# Mutating a minibinder against a Streptomyces immunity protein

The target is immunity protein 50 of a Streptomyces polymorphic toxin system.

Target sequence: MTTIERLWEGDYELPAEDGLYFADGRSYDVDITPGAPAGLTVLEPFDVDAMLAEDPSWVSAVGVLAVVELGDGGLLWGGEGTMGADGFVARLTADRKLIWALFFADSNPFDQIQVRGNVATCHSTAEFELAVDIDDPRNPVTRVSDSPPDAPASTG

Starting binder sequence: SEKRELKKKVQKKYRKKLEVIFKEYEYNLKITGDEDKRKEIYAEYMELYNKIMKEKKEAKAKIEQ

The predicted pose of the binder on its target:
């Protein structure tokens, strides 16, 4: 059991560091990047085990504000962390085991998630959006808000 | 980069400050049953929170200079 799995399966906790965390323990630095097509940038991997060994209390419990049921029976959760500016988005199995999670200490909570195809658009209470590929947030995507409100394929 | 590491240090510093005021807030709520008093406790917490967040924003801005 990886550290990431143990935190999540214990009390729905994540490391309290900006990051993309996979259940297998892979961890990546992340940044909110308003100019990027997805609104975020996934950066270099880092050693989350070393970070938590230095400070085992550097964890955040999560508070759920948005739930989306996926076609495979899995879930997306969006919400808050322990501190008021915290935000998270997580993909889960149907029995709530973690597949991946994003945590940001300065995003504010993510209170809405909309799924279109394989892209989740996550709305922050700070009035911005991020888009993630539901299979892997490292994959490039473009936020749905860049699309016209019309359904242009319906006329094609 | 060196700027990104400095910003992470600022973020950690201010998160520890926020944790202190959050723990005091939780304690004050736990021992208070009066609804009007609980509203005052929340308002005081939010004032301290916003002050700390302003200081953090200013510290990050200085790193960008």

All structures and effects on binding described here come from computational prediction, and none has been measured.

## 1. Position 22

Mutating F to K at position 22, in the binder's first helix, improves predicted binding. F22 only rests against target M83. K22 keeps that contact and adds a hydrogen bond to the backbone of target T82, while binder R15 also gains a hydrogen bond to T82. Lysine probably suits this loop because it combines a nonpolar stem with a donor at its tip. This mutant becomes the template, the design on which further mutations are made.

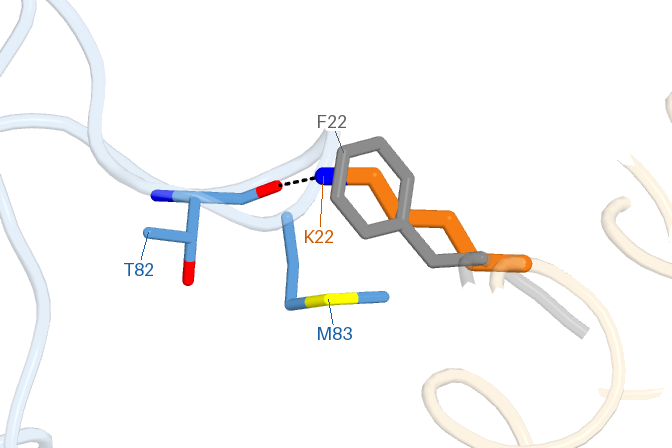
F to K at position 22 beside target T82 and M83, with the old side chain in gray, the new one in orange and target residues in blue. Throughout, dashed lines are the polar contacts of just the one model drawn; a bond that most other predictions lack is treated as absent in the text.

## 2. Position 4

With R to E at position 4, in the first helix, predicted binding is much weaker. In the template, R4 forms salt bridges with target D29 and D31 and lies against L43. The mutant cannot be placed reliably on the target, plausibly because these aspartates repel a carboxylate. The template is retained.

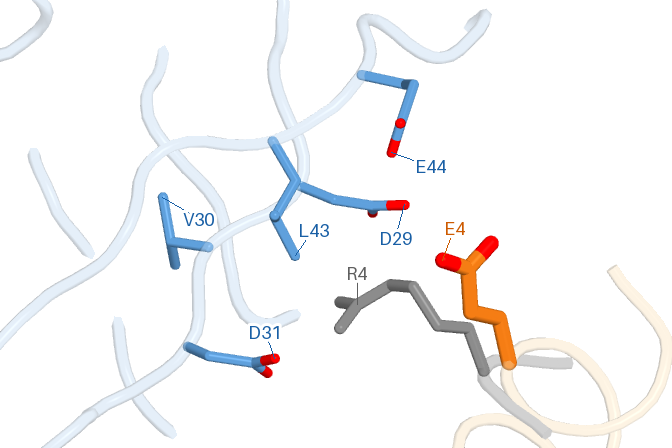
R to E at position 4, overlaid on the template's pose, near target D29, D31 and L43.

## 3. Position 15

Changing R to K at position 15 sharply reduces predicted affinity, and the mutation is dropped. R15, in the first helix, nestles among target A16, W58 and M83, hydrogen bonds to T82 and forms a salt bridge with D86. With lysine, no dependable binding mode emerges. Charge alone seems insufficient here, and arginine's broad, flat guanidinium group may be needed to serve these partners together.

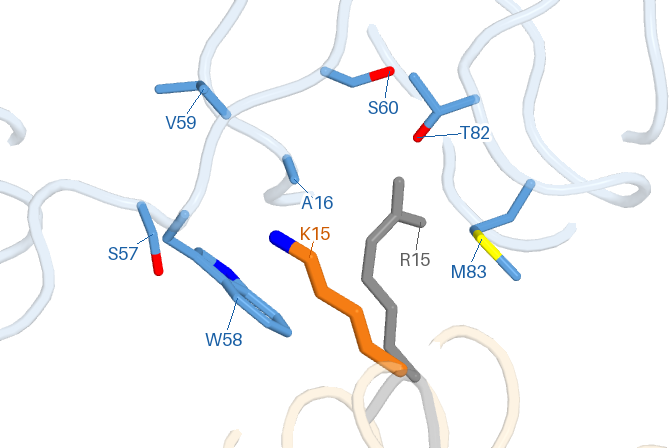
R to K at position 15, overlaid on the template's pose, with target A16, W58, T82 and M83.

## 4. Position 4

The mutant with R to A at position 4 leaves predicted binding essentially unchanged. A4 gives up the salt bridges and only grazes target D29. Elsewhere, binder K8 gains contact with target F46, while binder Q11 leaves target A105 and binder R15 and K16 leave target W58. The R4 salt bridges appear dispensable, which suggests that glutamate did harm by introducing negative charge. The template stays the same.

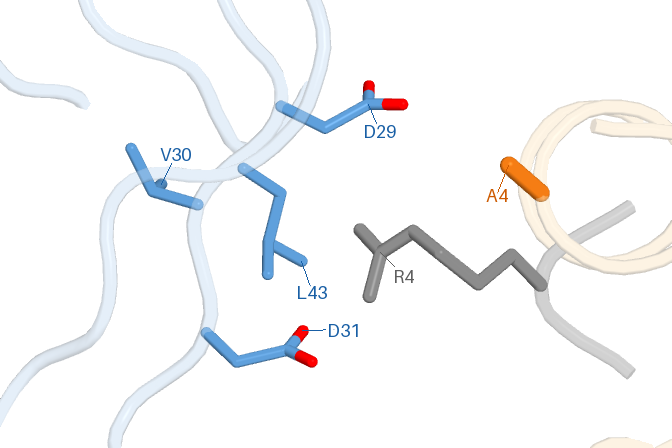
R to A at position 4, with target D29, D31 and L43.

## 5. Positions 4 and 22

Combining R to G at position 4 with K to N at position 22 weakens the modelled interaction. G4 scarcely reaches target D29, although binder K7 picks up a salt bridge with target D31. N22 loses the hydrogen bond to target T82 and most of the contact with M83. Since alanine is tolerated at position 4, the loss at 22 is a plausible cause, but glycine may also loosen the helix. Neither mutation is kept.

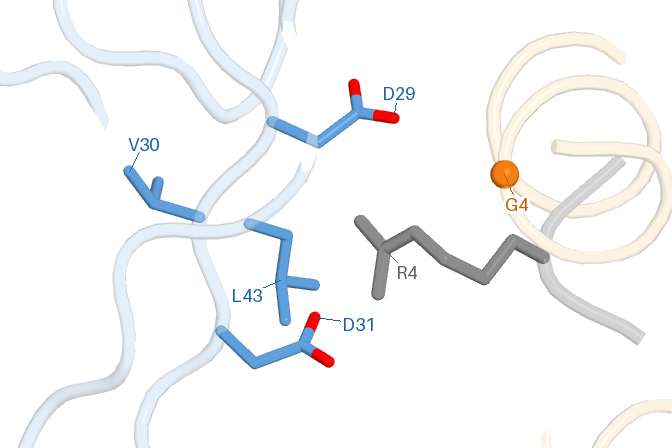
R to G at position 4, with target D29, D31 and L43.

## 6. Position 8

After mutating K to F at position 8, in the first helix, predicted affinity stays about level. The salt bridge from K8 to target D29 gives way to ring contacts with target E17, F46 and M51. Binder R4 loses its salt bridges, while binder K7 gains one with target D18. The new contacts seem to offset the lost ones, and the template keeps K8.

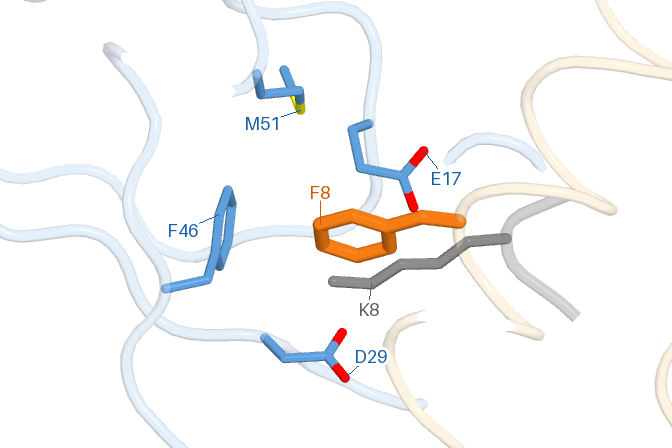
K to F at position 8, with target E17, D29, F46 and M51.

## 7. Position 15

The mutant carrying R to M at position 15 is predicted to bind far more weakly and is discarded. Its placement on the target is uncertain. Methionine offers a long nonpolar chain for target W58 and M83, but cannot reproduce arginine's bonds to T82 and D86. Together with the lysine result, this suggests that the site needs both the shape and the polar chemistry of arginine.

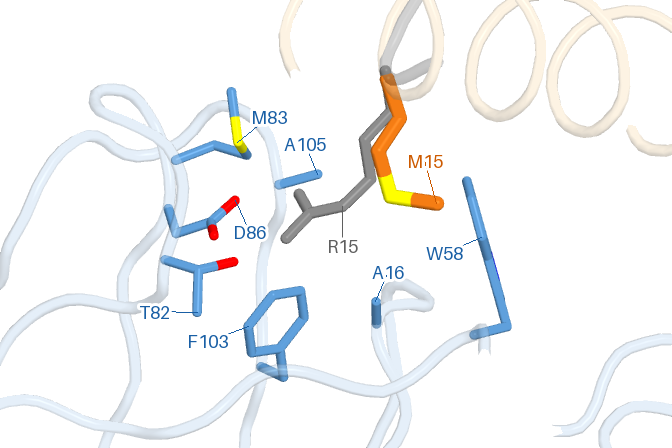
R to M at position 15, overlaid on the template's pose, with target W58, T82, M83 and D86.

## 8. Positions 12 and 15

When K to N at position 12 accompanies R to K at position 15, predicted binding is greatly reduced. K12, in the first helix, normally lies along target W58 and forms a salt bridge with D55, but this mutant has no trustworthy modelled position. Lysine at 15 is already very damaging alone, so the effect of N12 cannot be judged. Both mutations are set aside.

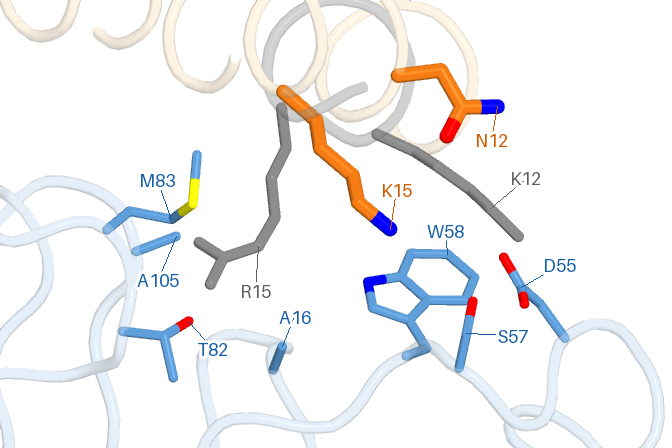
K to N at position 12 and R to K at position 15, with target D55, W58, T82 and M83.

## 9. Positions 53 and 60

In the second helix, M to R at position 53 together with K to E at position 60 decreases predicted affinity. Where M53 makes only glancing contact, R53 lies against target A85 and forms a salt bridge with D106. However, E60 replaces the K60 salt bridge to D106 with a nearby negative charge. That repulsion may outweigh any gain from R53, though neither mutation is tested alone. The template is kept.

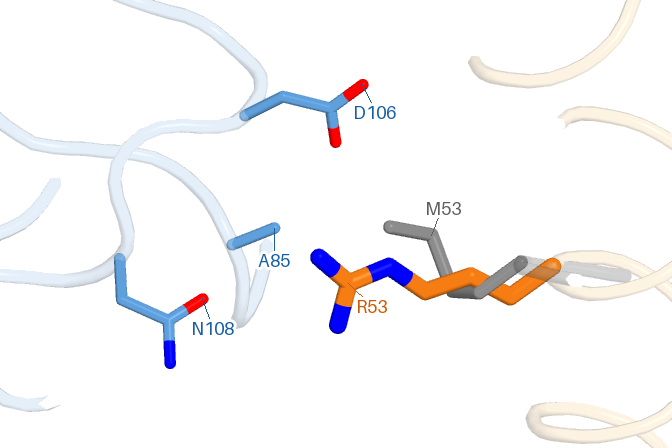
M to R at position 53, with target A85, D106 and N108.

## 10. Position 18

Predicted binding is weaker with L to V at position 18, in the first helix. Both side chains touch target M83, so the contacts do not explain the difference. The shorter, branched valine may cover M83 less well or be less favorable in a helix. L18 remains in the template.

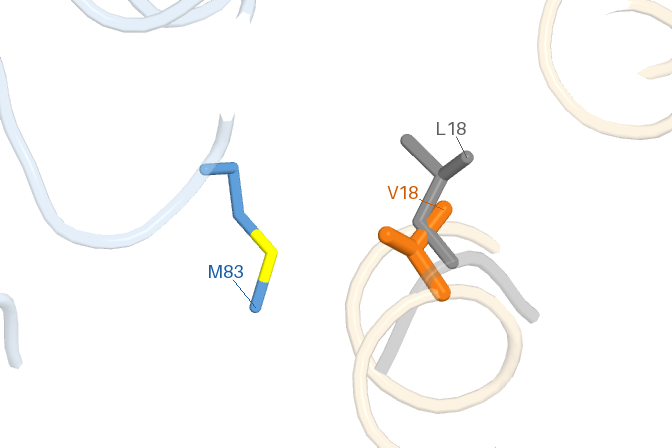
L to V at position 18, next to target M83.

## 11. Position 11

Mutating Q to R at position 11, in the first helix, strengthens the modelled interaction. In the template, Q11 touches target A105 and hydrogen bonds to D106. R11 instead forms salt bridges with target E17 and D18. Pairing a long cation with this acidic loop apparently more than compensates for the old contacts, and for binder R15 and K16 losing touch with target W58. This mutant is the new template.

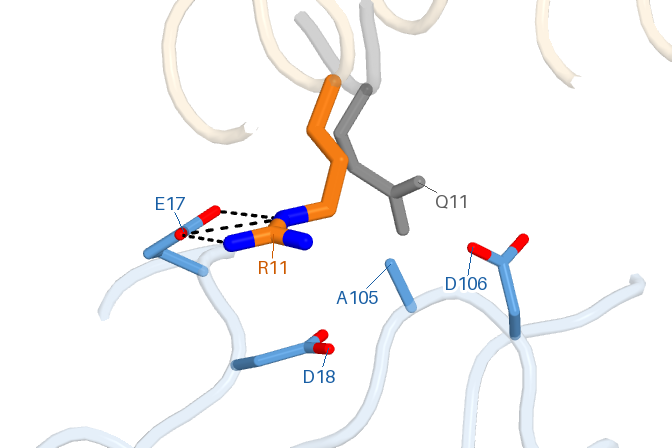
Q to R at position 11, with target E17, D18, A105 and D106.

## 12. Positions 11 and 56

With R to K at position 11 and K to Q at position 56, predicted affinity decreases steeply. K11 keeps a salt bridge to target D18 but trades E17 for D106. In the second helix, Q56 loses the K56 salt bridge to D106 and makes no lasting contact with the target. Either loss could be responsible, and neither mutation is carried forward.

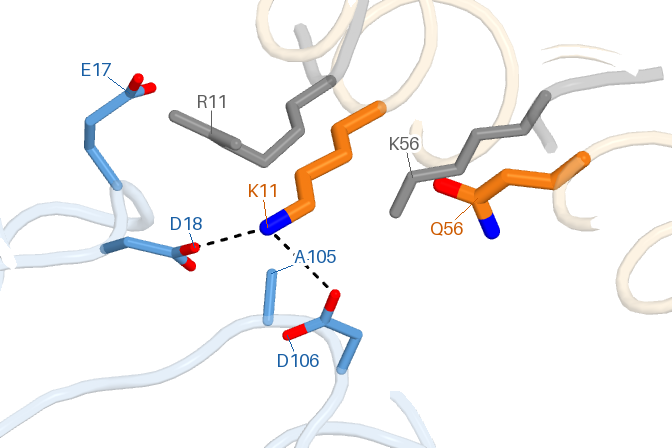
R to K at position 11 and K to Q at position 56, with target E17, D18 and D106.

## 13. Positions 11 and 12

Pairing R to Y at position 11 with K to E at position 12 makes predicted binding much weaker. The prediction yields no credible arrangement of the complex. Tyrosine cannot form the R11 salt bridges to target E17 and D18, and glutamate puts a negative charge where K12 pairs with target D55. Both could contribute, and the template is left as it is.

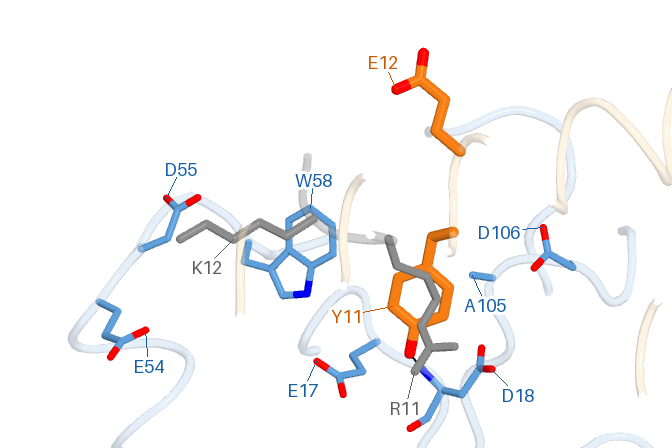
R to Y at position 11 and K to E at position 12, with target E17, D18, D55 and W58.

## 14. Positions 49 and 53

The mutant with Y to F at position 49 and M to Q at position 53 is predicted to bind more tightly. In the template, these second-helix residues only brush the target. F49 now sits against target G84, and Q53 hydrogen bonds to target D106. Losing the hydroxyl may let the ring settle closer to the loop, while an amide offers aspartate a donor that methionine lacks. Their separate effects are unknown, and both enter the template.

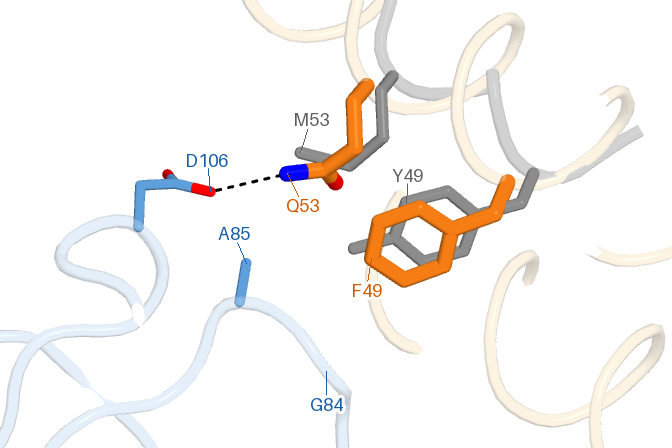
Y to F at position 49 and M to Q at position 53, with target G84, A85 and D106.

## 15. Position 4

Predicted binding is about the same with R to I at position 4. I4 lies against target D29, D31 and L43 without forming salt bridges. Binder K7 takes over the pairing with D31, while binder E5 comes near the similarly charged D29 and binder K12 loses target D55. As with alanine, an uncharged side chain appears acceptable here. The template retains R4.

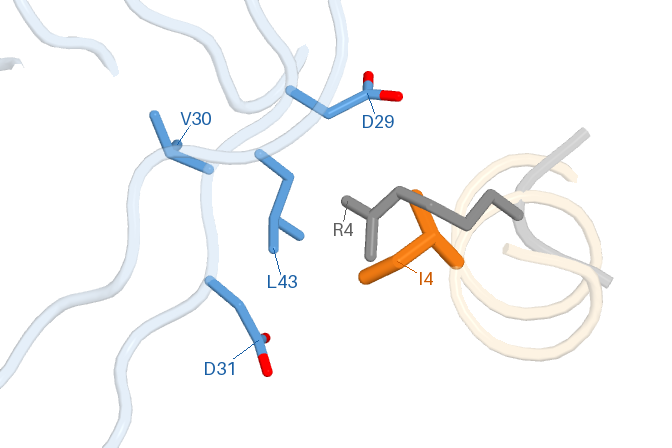
R to I at position 4, with target D29, D31 and L43.

## 16. Position 56

Changing K to N at position 56 makes the modelled interaction far weaker, so K56 stays. N56 still hydrogen bonds to target D106, but the salt bridge is gone. A short, neutral donor seems a poor substitute for lysine's charge and reach. The loss of K56 may therefore also account for much of the decline in mutant 12.

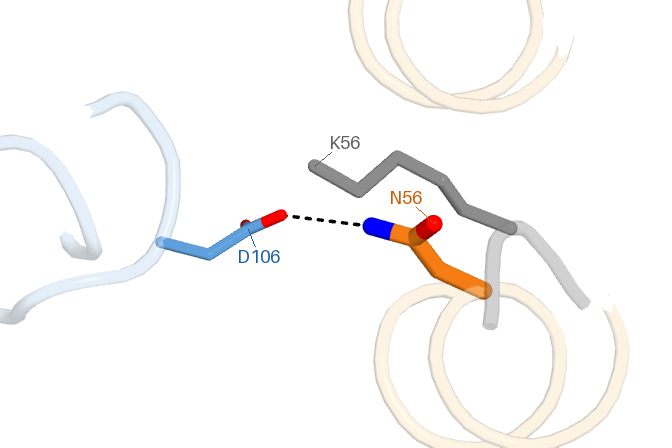
K to N at position 56, beside target D106.

## 17. Position 8

Mutating K to E at position 8 greatly reduces predicted binding. K8 touches target E17 and forms a salt bridge with D29, whereas E8 has no persistent partner and the binder adopts a different pose. Because phenylalanine is tolerated here, repulsion from these acidic residues is a likelier cause than the missing salt bridge alone. The mutation is not kept.

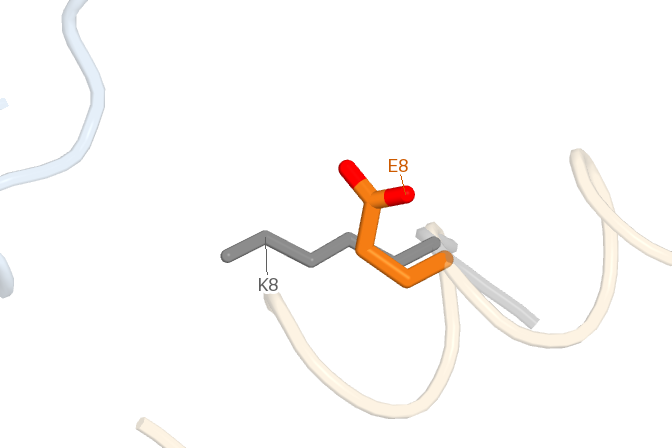
K to E at position 8, with the template overlaid on the mutant's pose and no target residue near enough to draw.

## 18. Position 31

With I to V at position 31, predicted affinity shows no clear change. Neither side chain at this first-helix position engages the target consistently, so removing a methyl group probably leaves the interface undisturbed. I31 is retained.

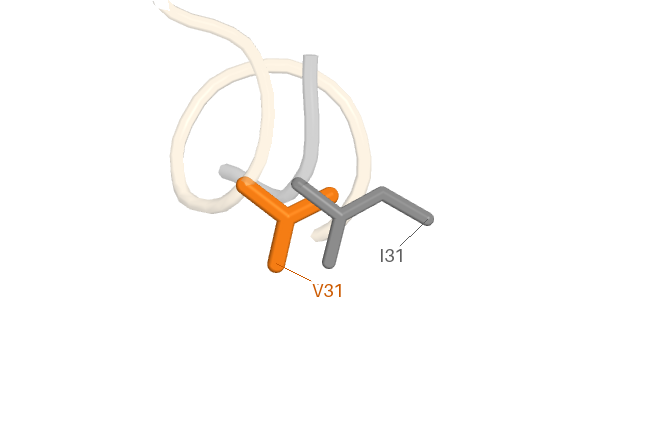
I to V at position 31, with no target residue near enough to draw.

## 19. Position 12

K to R at position 12 leaves predicted binding effectively unchanged. R12 preserves the salt bridge with target D55 and the contact with W58, and adds a hydrogen bond to S57 that brings no evident benefit. Either long cation seems to serve here, and the template keeps K12.

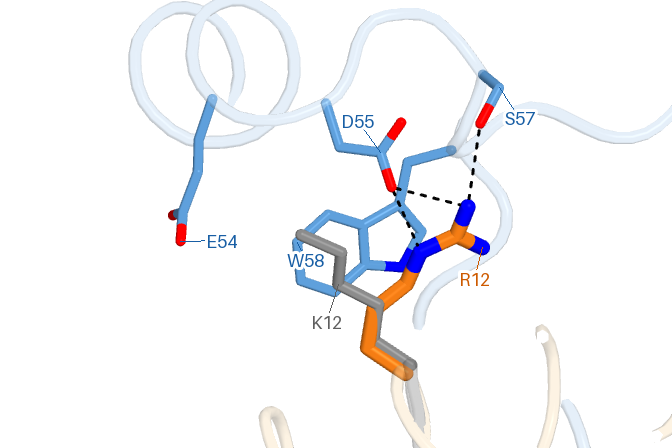
K to R at position 12, with target D55, S57 and W58.

## Final design and target preferences

The best design is mutant 14, which is predicted to bind much more tightly than the starting binder, with a confidently modelled interface. It carries Q to R at position 11, F to K at position 22, Y to F at position 49 and M to Q at position 53.

Final binder sequence: SEKRELKKKVRKKYRKKLEVIKKEYEYNLKITGDEDKRKEIYAEYMELFNKIQKEKKEAKAKIEQ

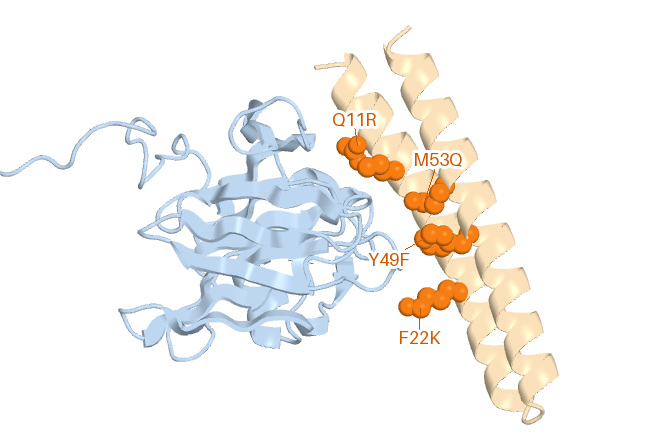
The final complex, with the target in pale blue, the binder in pale orange and side chains that differ from the start as orange spheres.

The predictions favor a binder that presents long, positively charged side chains to this acidic surface. The clearest requirements are arginine at position 15, between target T82, M83 and D86, and lysine at position 56, facing target D106. Arginine is favored at position 11 for target E17 and D18, while either lysine or arginine suits position 12 beside target D55 and W58.

Around the target loop from T82 to G84, the predictions favor close contact from binder L18 and a backbone hydrogen bond from binder K22. Binder F49 and Q53 are favored as a pair, against target G84 and D106.

Positions 4 and 8 are more permissive, accepting alanine or isoleucine at 4 and phenylalanine at 8 without predicted gain. Glutamate is strongly disfavored at both, and probably unwelcome at 12 and 60, where it appears only in double mutants. The predictions argue most against placing negative charge opposite the target's carboxylates, replacing R15 even with lysine, and giving up the salt bridge from K56.